# Designing a minibinder against cyanobacterial RlpA

How does a helical binder grip a surface built mostly from loops? This site on the probable endolytic peptidoglycan transglycosylase RlpA from Cyanophyceae mixes aromatic and aliphatic side chains with exposed backbone and charges of both signs. A binder has to cover the nonpolar patches without leaving polar groups buried and unpaired.

Target sequence: MAAHGLGETRQTFNGTASWYGPYFHGRQTATGETFNQHDLTAAHKTLPFGTYLKVRNQLNGKSVVVRINDRGPYIGDRSLDLSYAAAQCLGGDRVGLIPYQATILAPGVPQAWQSDVVATLP

Starting binder, 93 residues: MDEFVKIVKKDLKEILRLQKEKGVKNVKRPIEELRGFLYGRVEYYKRKGKSKEKQRKNMEELLKKVEELLENGDVRIAISLEKFIKKYLKLFQ

Here is the predicted structure of the unmutated complex.
């Protein structure tokens, strides 16, 4: 799925993810695109729009790749809001908060000289 | 205290703090995020049936009130939010 043409950078971070819920489906995201809860997308406070993340659920080890197309979340310690499809890919119980690790993905990550690579994502 | 009650209480306190510091326009999206979380909890408790009926009813009542706050926009939030939050923080004690 997400690995086609994109490689894992060394830029990783941890956090707590929530899921948008059904109320946002059909509304415009911060980019102006229509939010579709069945697309693999997520919201983040500061990452550039179009950034691809490999998100790993730390409780079960499942992963999904999402594209950042919105801002938020803004409540509590949450740092990532997942579409419904993304939450389903992470497996199982979406009733609460998901501790996650995320890795920023980029096209053709160069090898040894890239300890702090500036990733260009679509 | 139930883990999810702790999460809701923390969210409500944060929303109230945000309103005091940043004004009502900055709390609408956090309230919508709380609505989504409450929806998920209600659906979970429905699947558990009778054994979680009290938890379901408490979260459903809160969900309904949050929906009412959002339905009437910024003015309703401005005049009602603090009283609503204080009432429901007591409910979870």
């Amino acid at each position: 799925m997400a690995a086609h043409g994109l490689g894992e950078t060394r830029q990783t971070f941890n956090g707590t993810a929530s899921w948008y819920g059904p109320y946002f489906h059909g509304r415009q995201t911060a980019t102006g695109e229509t939010f579709n809860q069945h697309d693999l997308t997520a919201a983040h406070k500061t990452l550039p729009f179009g950034t691809y993340l490999k998100v790993r659920n730390q409780l079960n080890g499942k992963s999904v790749v999402v594209r950042i197309n919105d801002r938020g979340p803004y409540i509590g310690d949450r740092s990532l809001d997942l579409s419904y499809a993304a939450a389903q890919c992470l497996g199982g119980d979406r009733v609460g908060l998901i501790p996650y690790q995320a890795t920023i993905l980029a096209p053709g990550v160069p090898q040894a000289w890239q300890s702090d690579v500036v990733a260009t994502l679509p | 205290m139930d883990e999810f009650v702790k999460i809701v209480k923390k969210d409500l306190k944060e929303i109230l703090r945000l309103q005091k510091e940043k004004g009502v326009k900055n709390v609408k999206r956090p309230i919508e995020e709380l609505r989504g979380f409450l929806y998920g909890r209600v659906e979970y408790y429905k699947r558990k049936g009778k054994s979680k009926e009290k938890q379901r009813k408490n979260m459903e009542e809160l969900l309904k009130k949050v929906e009412e706050l959002l339905e009437n926009g910024d003015v309703r939030i401005a005049i009602s939010l603090e009283k609503f939050i204080k009432k429901y923080l007591k409910l979870f004690q």

Every structure and binding effect described here comes from computation, not measurement. Each candidate is made from the best design so far and compared with it, and its changes are kept only if it comes out ahead.

## 1. What does D11N do in the binder's first helix?

Predicted affinity decreases sharply. Binder D11 lies against target I75 and forms a salt bridge with R78, whereas the variant has no reliable bound pose. Asparagine is about the same size but neutral, which suggests that the charge matters.

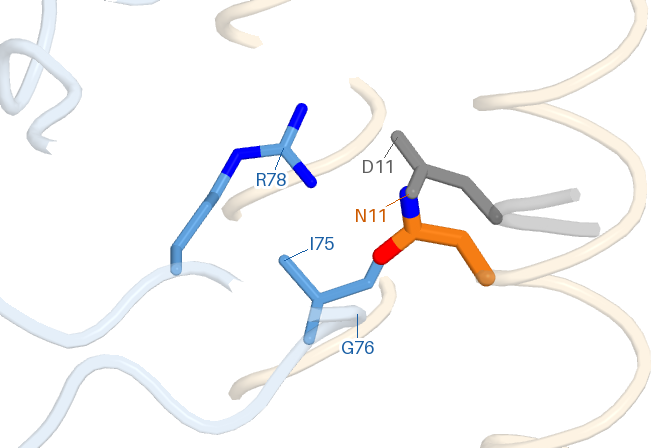
D11N overlaid on the earlier design's pose near I75, G76 and R78, with the old side chain gray, the new one orange and target residues blue. Only one of the repeated predictions is pictured each time, with dashes for its possible hydrogen bonds; the description keeps to bonds found in a majority of the models.

## 2. How does F4L/D11L fare?

It comes out behind in the prediction, and its placement is uncertain. Binder F4 only grazes target V95 and G96, while leucine at 11 cannot pair with target R78. Losing that salt bridge is a plausible cause, though the two changes cannot be separated.

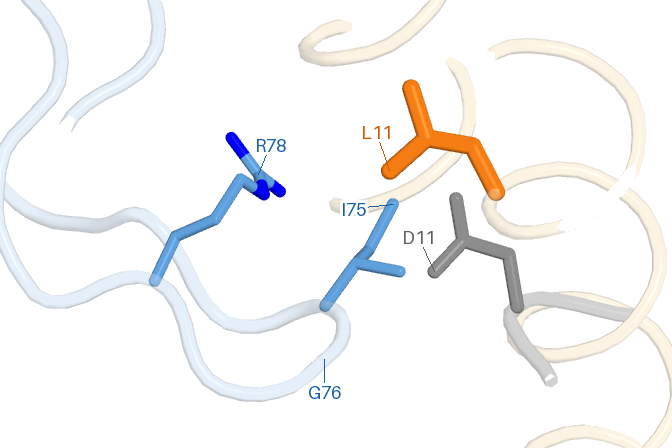
D11L beside target I75, G76 and R78.

## 3. What happens with P30L in the second helix?

The candidate ranks worse. Binder P30 rests against target Y74 and I75, and with leucine no convincing complex emerges. Both residues are nonpolar, so proline's compact shape or its restraint on the backbone may be what suits this spot.

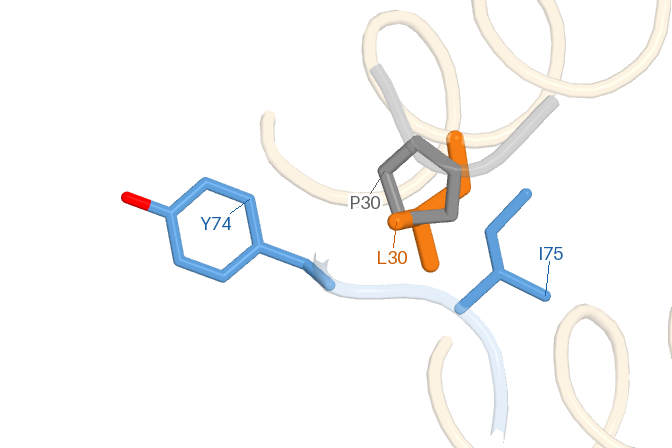
P30L next to target Y74 and I75.

## 4. What is the effect of E33D/Y44W?

The pair is predicted to be deleterious and leaves the pose in doubt. Binder E33 contacts target P73 and I75 and hydrogen-bonds to the backbone of Y74 and I75, despite the like charge of D81 nearby. Aspartate may fall short of that backbone. Tryptophan could also crowd target V95, which binder Y44 touches.

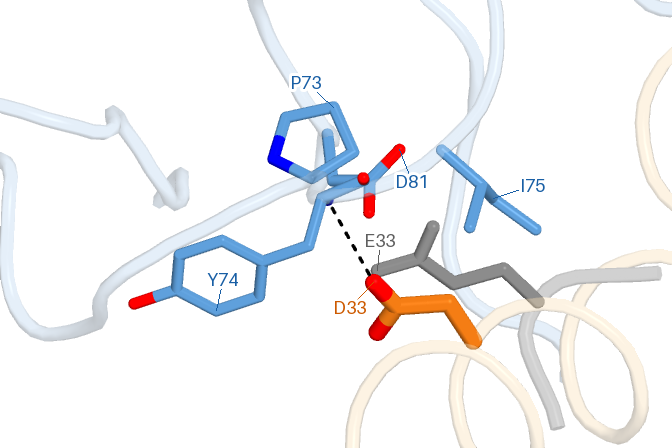
E33D with target P73, Y74, I75 and D81.

## 5. How does G40F affect the second helix's fit?

It is predicted to boost binding. Glycine at binder position 40 hardly reaches target V95, but phenylalanine meets W19, G21, P22 and Y84. The ring probably fills vacant space and shields this largely aromatic patch from water. G40F is carried forward.

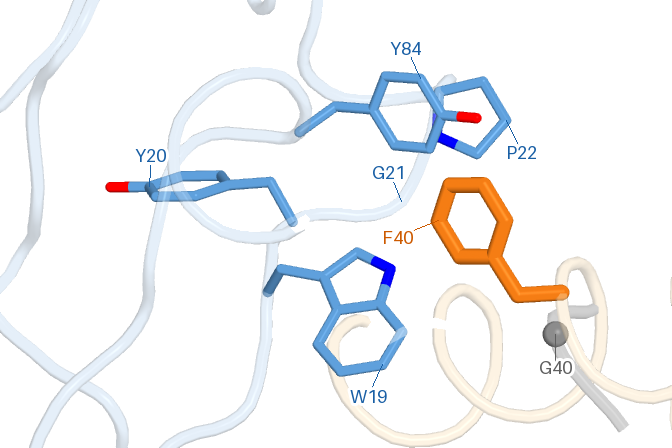
G40F among target W19, Y20, G21, P22 and Y84.

## 6. Where does R35G/E67N rank?

It ranks worse than the best design so far. Binder R35 lies along target Y23, close to the like-charged R27, and glycine keeps no steady contact. In the third helix, E67's hydrogen bond to Y23 gives way to a faint touch from asparagine. Binder P30 also loses target Y74. Thinner coverage of Y23 or a glycine-loosened helix could explain the result, but neither change is tested alone.

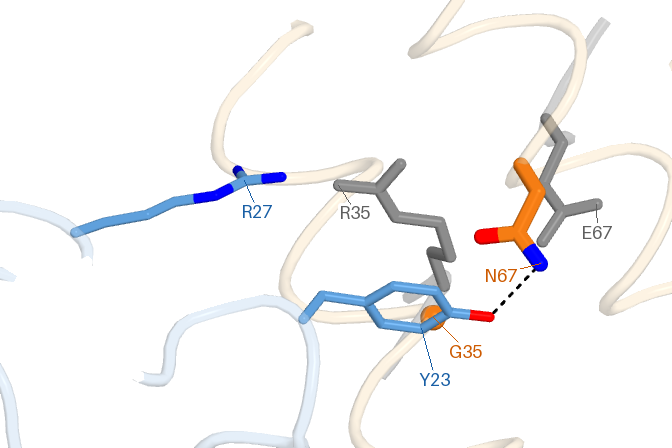
R35G/E67N near target Y23 and R27.

## 7. What follows from E32D?

This change is predicted to diminish binding greatly, and no dependable pose is found. Binder E32 sits against target F24 and forms a salt bridge with R27. Aspartate keeps the charge but is one carbon shorter, so reach seems to matter.

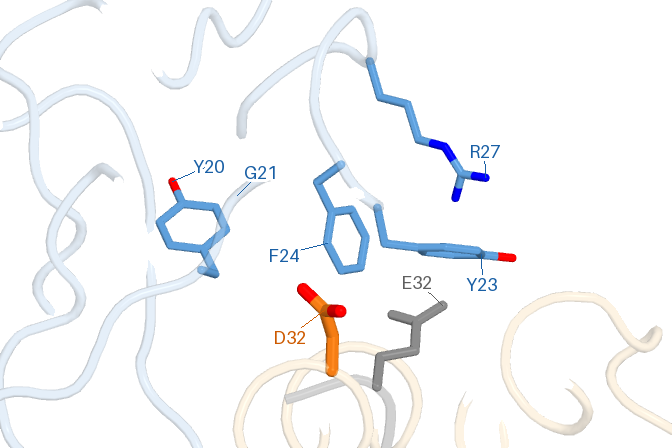
E32D with target Y23, F24 and R27.

## 8. How does Y39I/R41M compare?

It falls far behind in the prediction, without a settled binding position. Binder Y39 covers target P22 and Y23, while R41 only skims W19 and G96. Branched isoleucine may be a poor substitute for a flat ring, although the loss of arginine could contribute too.

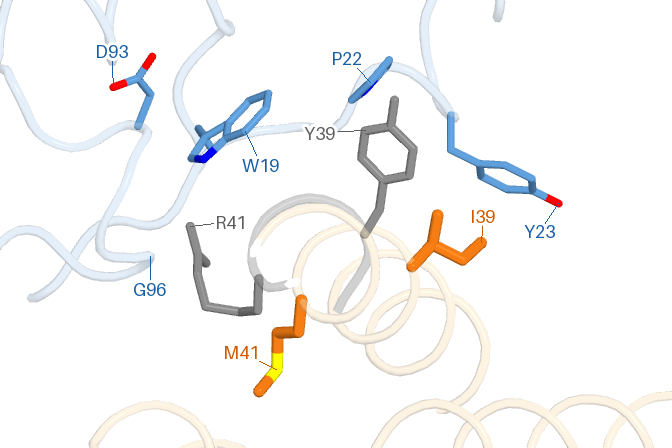
Y39I/R41M near target W19, P22, Y23 and G96.

## 9. What comes of L18E/L34N?

Predicted affinity decreases steeply, and the complex cannot be modelled with confidence. Binder L18 and L34 make only marginal contact with target Y74 and I75, respectively, which does little to explain the result. Polar replacements may disturb the packing between the binder's own helices.

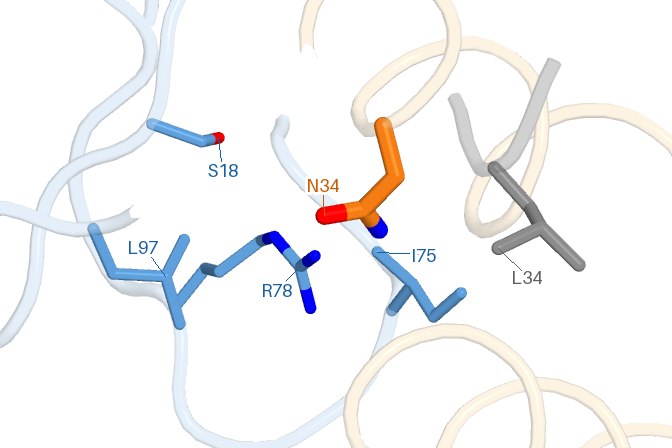
L34N superimposed on the earlier design's pose, near target I75, R78 and L97.

## 10. What does R29P do in the second helix?

It is predicted to be strongly deleterious, leaving no trustworthy pose. Binder R29 lies against target F24 and Y74 and pairs with D70. Arginine suits such a site because its long, flat-tipped side chain can cover rings while offering a positive charge. Proline does neither and may also distort the backbone.

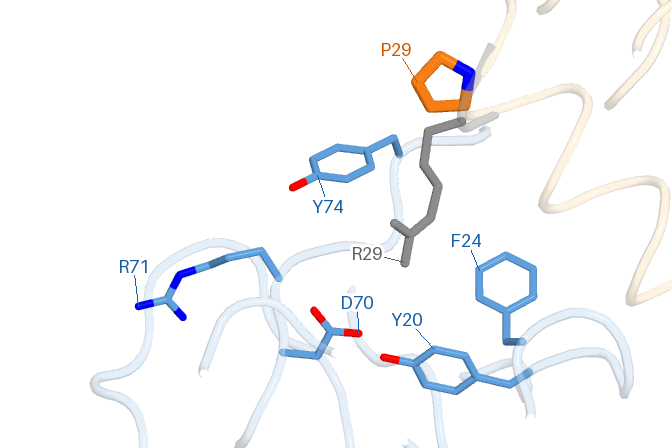
R29P with target F24, D70 and Y74.

## 11. How does P30F/Y39F turn out?

The candidate ranks far worse, and its docking is uncertain. Phenylalanine puts a bulky ring where binder P30 meets target Y74 and I75, and removes the hydroxyl from Y39, beside target P22 and Y23. The earlier P30L result makes position 30 a suspect, but does not clear Y39F.

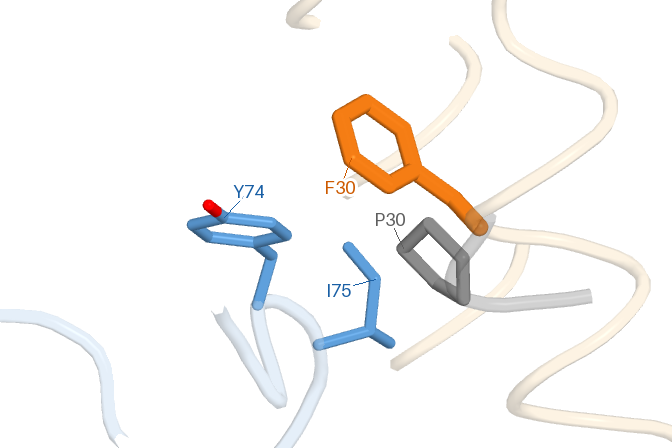
P30F beside target Y74 and I75.

## 12. What is the result of I15P in the first helix?

It comes out far behind in the prediction. Binder I15 makes a nonpolar contact with target I75, and the proline variant has no clear bound position. Proline lacks the backbone hydrogen that a helix needs, so it probably disrupts the helix as well as that contact.

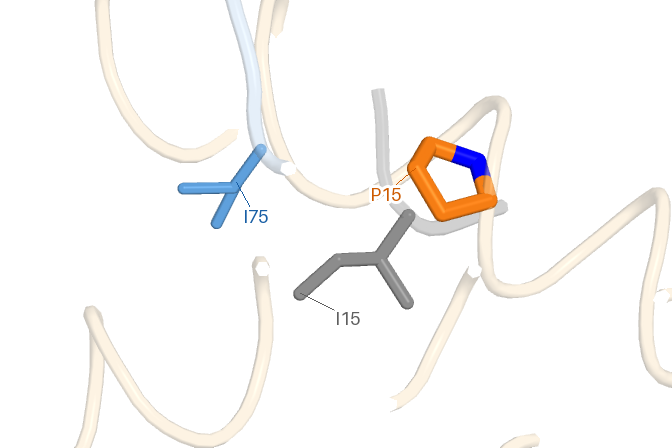
I15P laid onto the earlier design's pose, beside target I75.

## 13. Where does D11L/F40R land?

Predicted affinity decreases markedly, with no credible pose. Leucine gives up binder D11's salt bridge to target R78, while arginine brings a charge to the patch of target W19, G21, P22 and Y84 that F40 covers. Either could account for the drop.

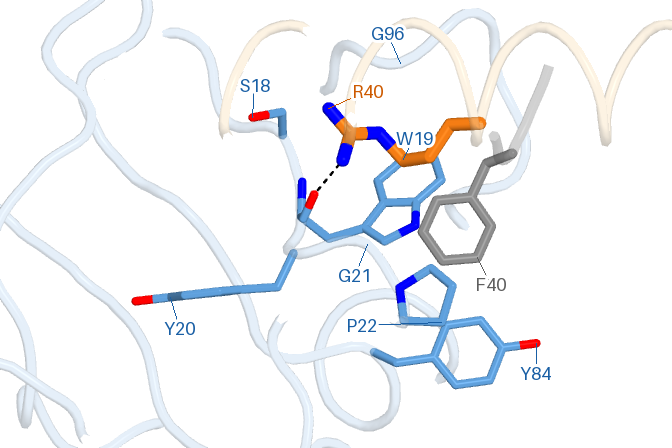
F40R among target W19, G21, P22 and Y84.

## 14. What difference does G36A make?

It is predicted to diminish binding severely, and the pose becomes unreliable. Binder G36 only brushes target G21 and Y23. The second helix may pass so close here that even a methyl group is too much, so sparse contact need not mean spare room.

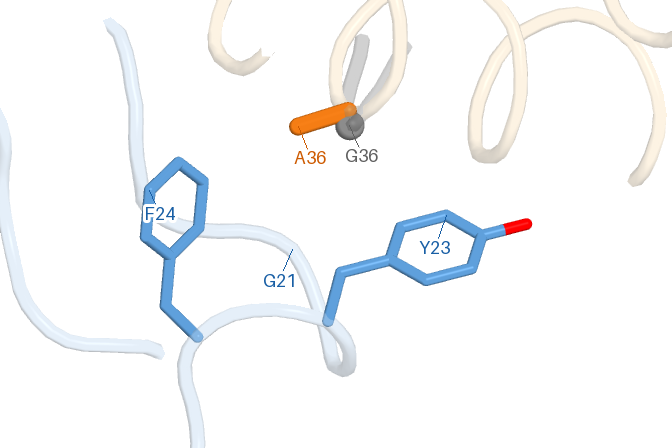
G36A facing target G21, Y23 and F24.

## 15. How does D11E perform?

It ranks far worse and yields no well-defined complex. Glutamate keeps the charge that binder D11 offers target R78, but adds a carbon beside I75. Together with D11N, this suggests that the position needs both a negative charge and a short side chain.

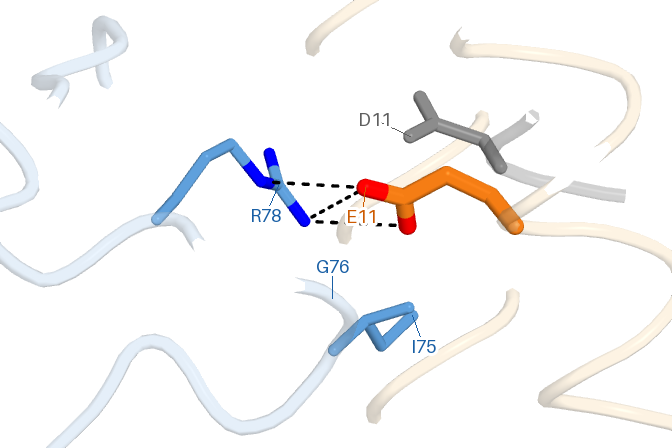
D11E with target I75, G76 and R78.

## 16. What does E14T/E43D bring?

The pair is predicted to be beneficial. Binder E14 scarcely touches target G76, whereas threonine hydrogen-bonds to the G76 backbone and nestles against I75. Its hydroxyl and methyl groups suit a loop with polar and nonpolar parts side by side. Binder position 43 has no steady target contact before or after, and P30 loses its contact with target Y74.

The new contacts make T14 the likelier contributor, but neither change is isolated. Both are carried forward alongside G40F.

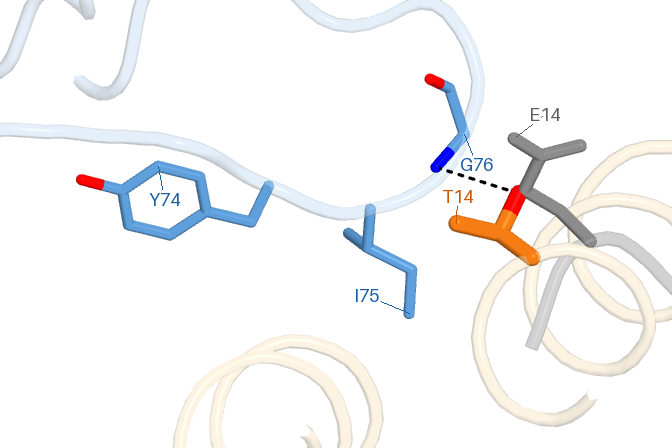
E14T beside target Y74, I75 and G76.

## 17. What does E67D do in the third helix?

Predicted affinity increases. Binder E67's hydrogen bond to target Y23 disappears, and aspartate makes no lasting target contact. Elsewhere, binder E3 gains contacts with target R94 and V95, and I7 gains one with V95. The binder may settle a little differently, since the local contacts do not explain the gain. E67D is carried forward.

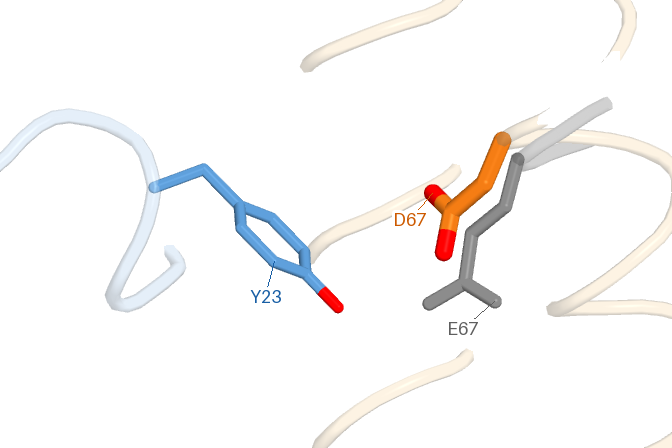
E67D near target Y23.

## 18. How does D11V/R29E rank?

It comes out far behind in the prediction, with no secure placement. Valine cannot keep binder D11's salt bridge to target R78. Glutamate replaces R29 beside target F24 and Y74, and would be expected to repel its former partner, D70. Two charge pairs are at stake, and their shares are unknown.

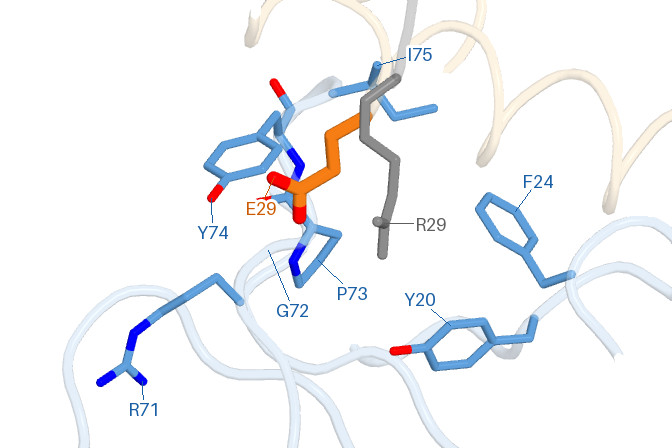
R29E overlaid on the earlier design's pose, near target F24, R71 and Y74.

## Which design ranks best overall?

Candidate 17, carrying E14T/G40F/E43D/E67D, ranks far better than the start and has a confidently predicted interface.

Final sequence: MDEFVKIVKKDLKTILRLQKEKGVKNVKRPIEELRGFLYFRVDYYKRKGKSKEKQRKNMEELLKKVDELLENGDVRIAISLEKFIKKYLKLFQ

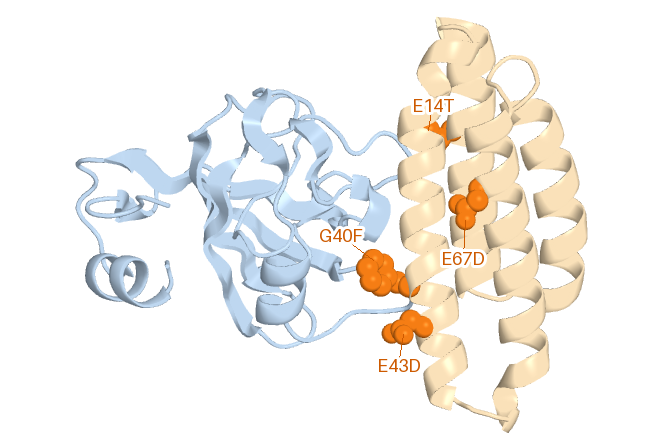
The final complex, with the target pale blue, the binder pale orange and the side chains that differ from the start as orange spheres.

## What does this target want from a binder?

The predictions favor an interface carried by the first two helices, with charges of the right sign and reach. That means binder D11 for target R78, E32 for R27 and F24, and R29 for D70 and the neighboring rings. Binder K10 also pairs with target D77, though it is never varied.

For the target loop from P73 to G76, the predictions favor binder I15 against I75, with E33 and T14 hydrogen-bonding to the backbone. Support for those two comes from paired changes. For the patch around target W19, P22 and Y84, they favor an aromatic ring at binder position 40, with Y39 alongside and R35 on target Y23. Binder E3, F4, I7 and F37 cover target R94 to L97 in the model, and the hydrogen bond from position 67 appears dispensable.

The predictions argue against enlarging binder G36, replacing P30 with a bulky residue, and putting proline at 15 or 29. They also caution against treating aspartate and glutamate as interchangeable: position 11 favors the shorter acid, and position 32 the longer.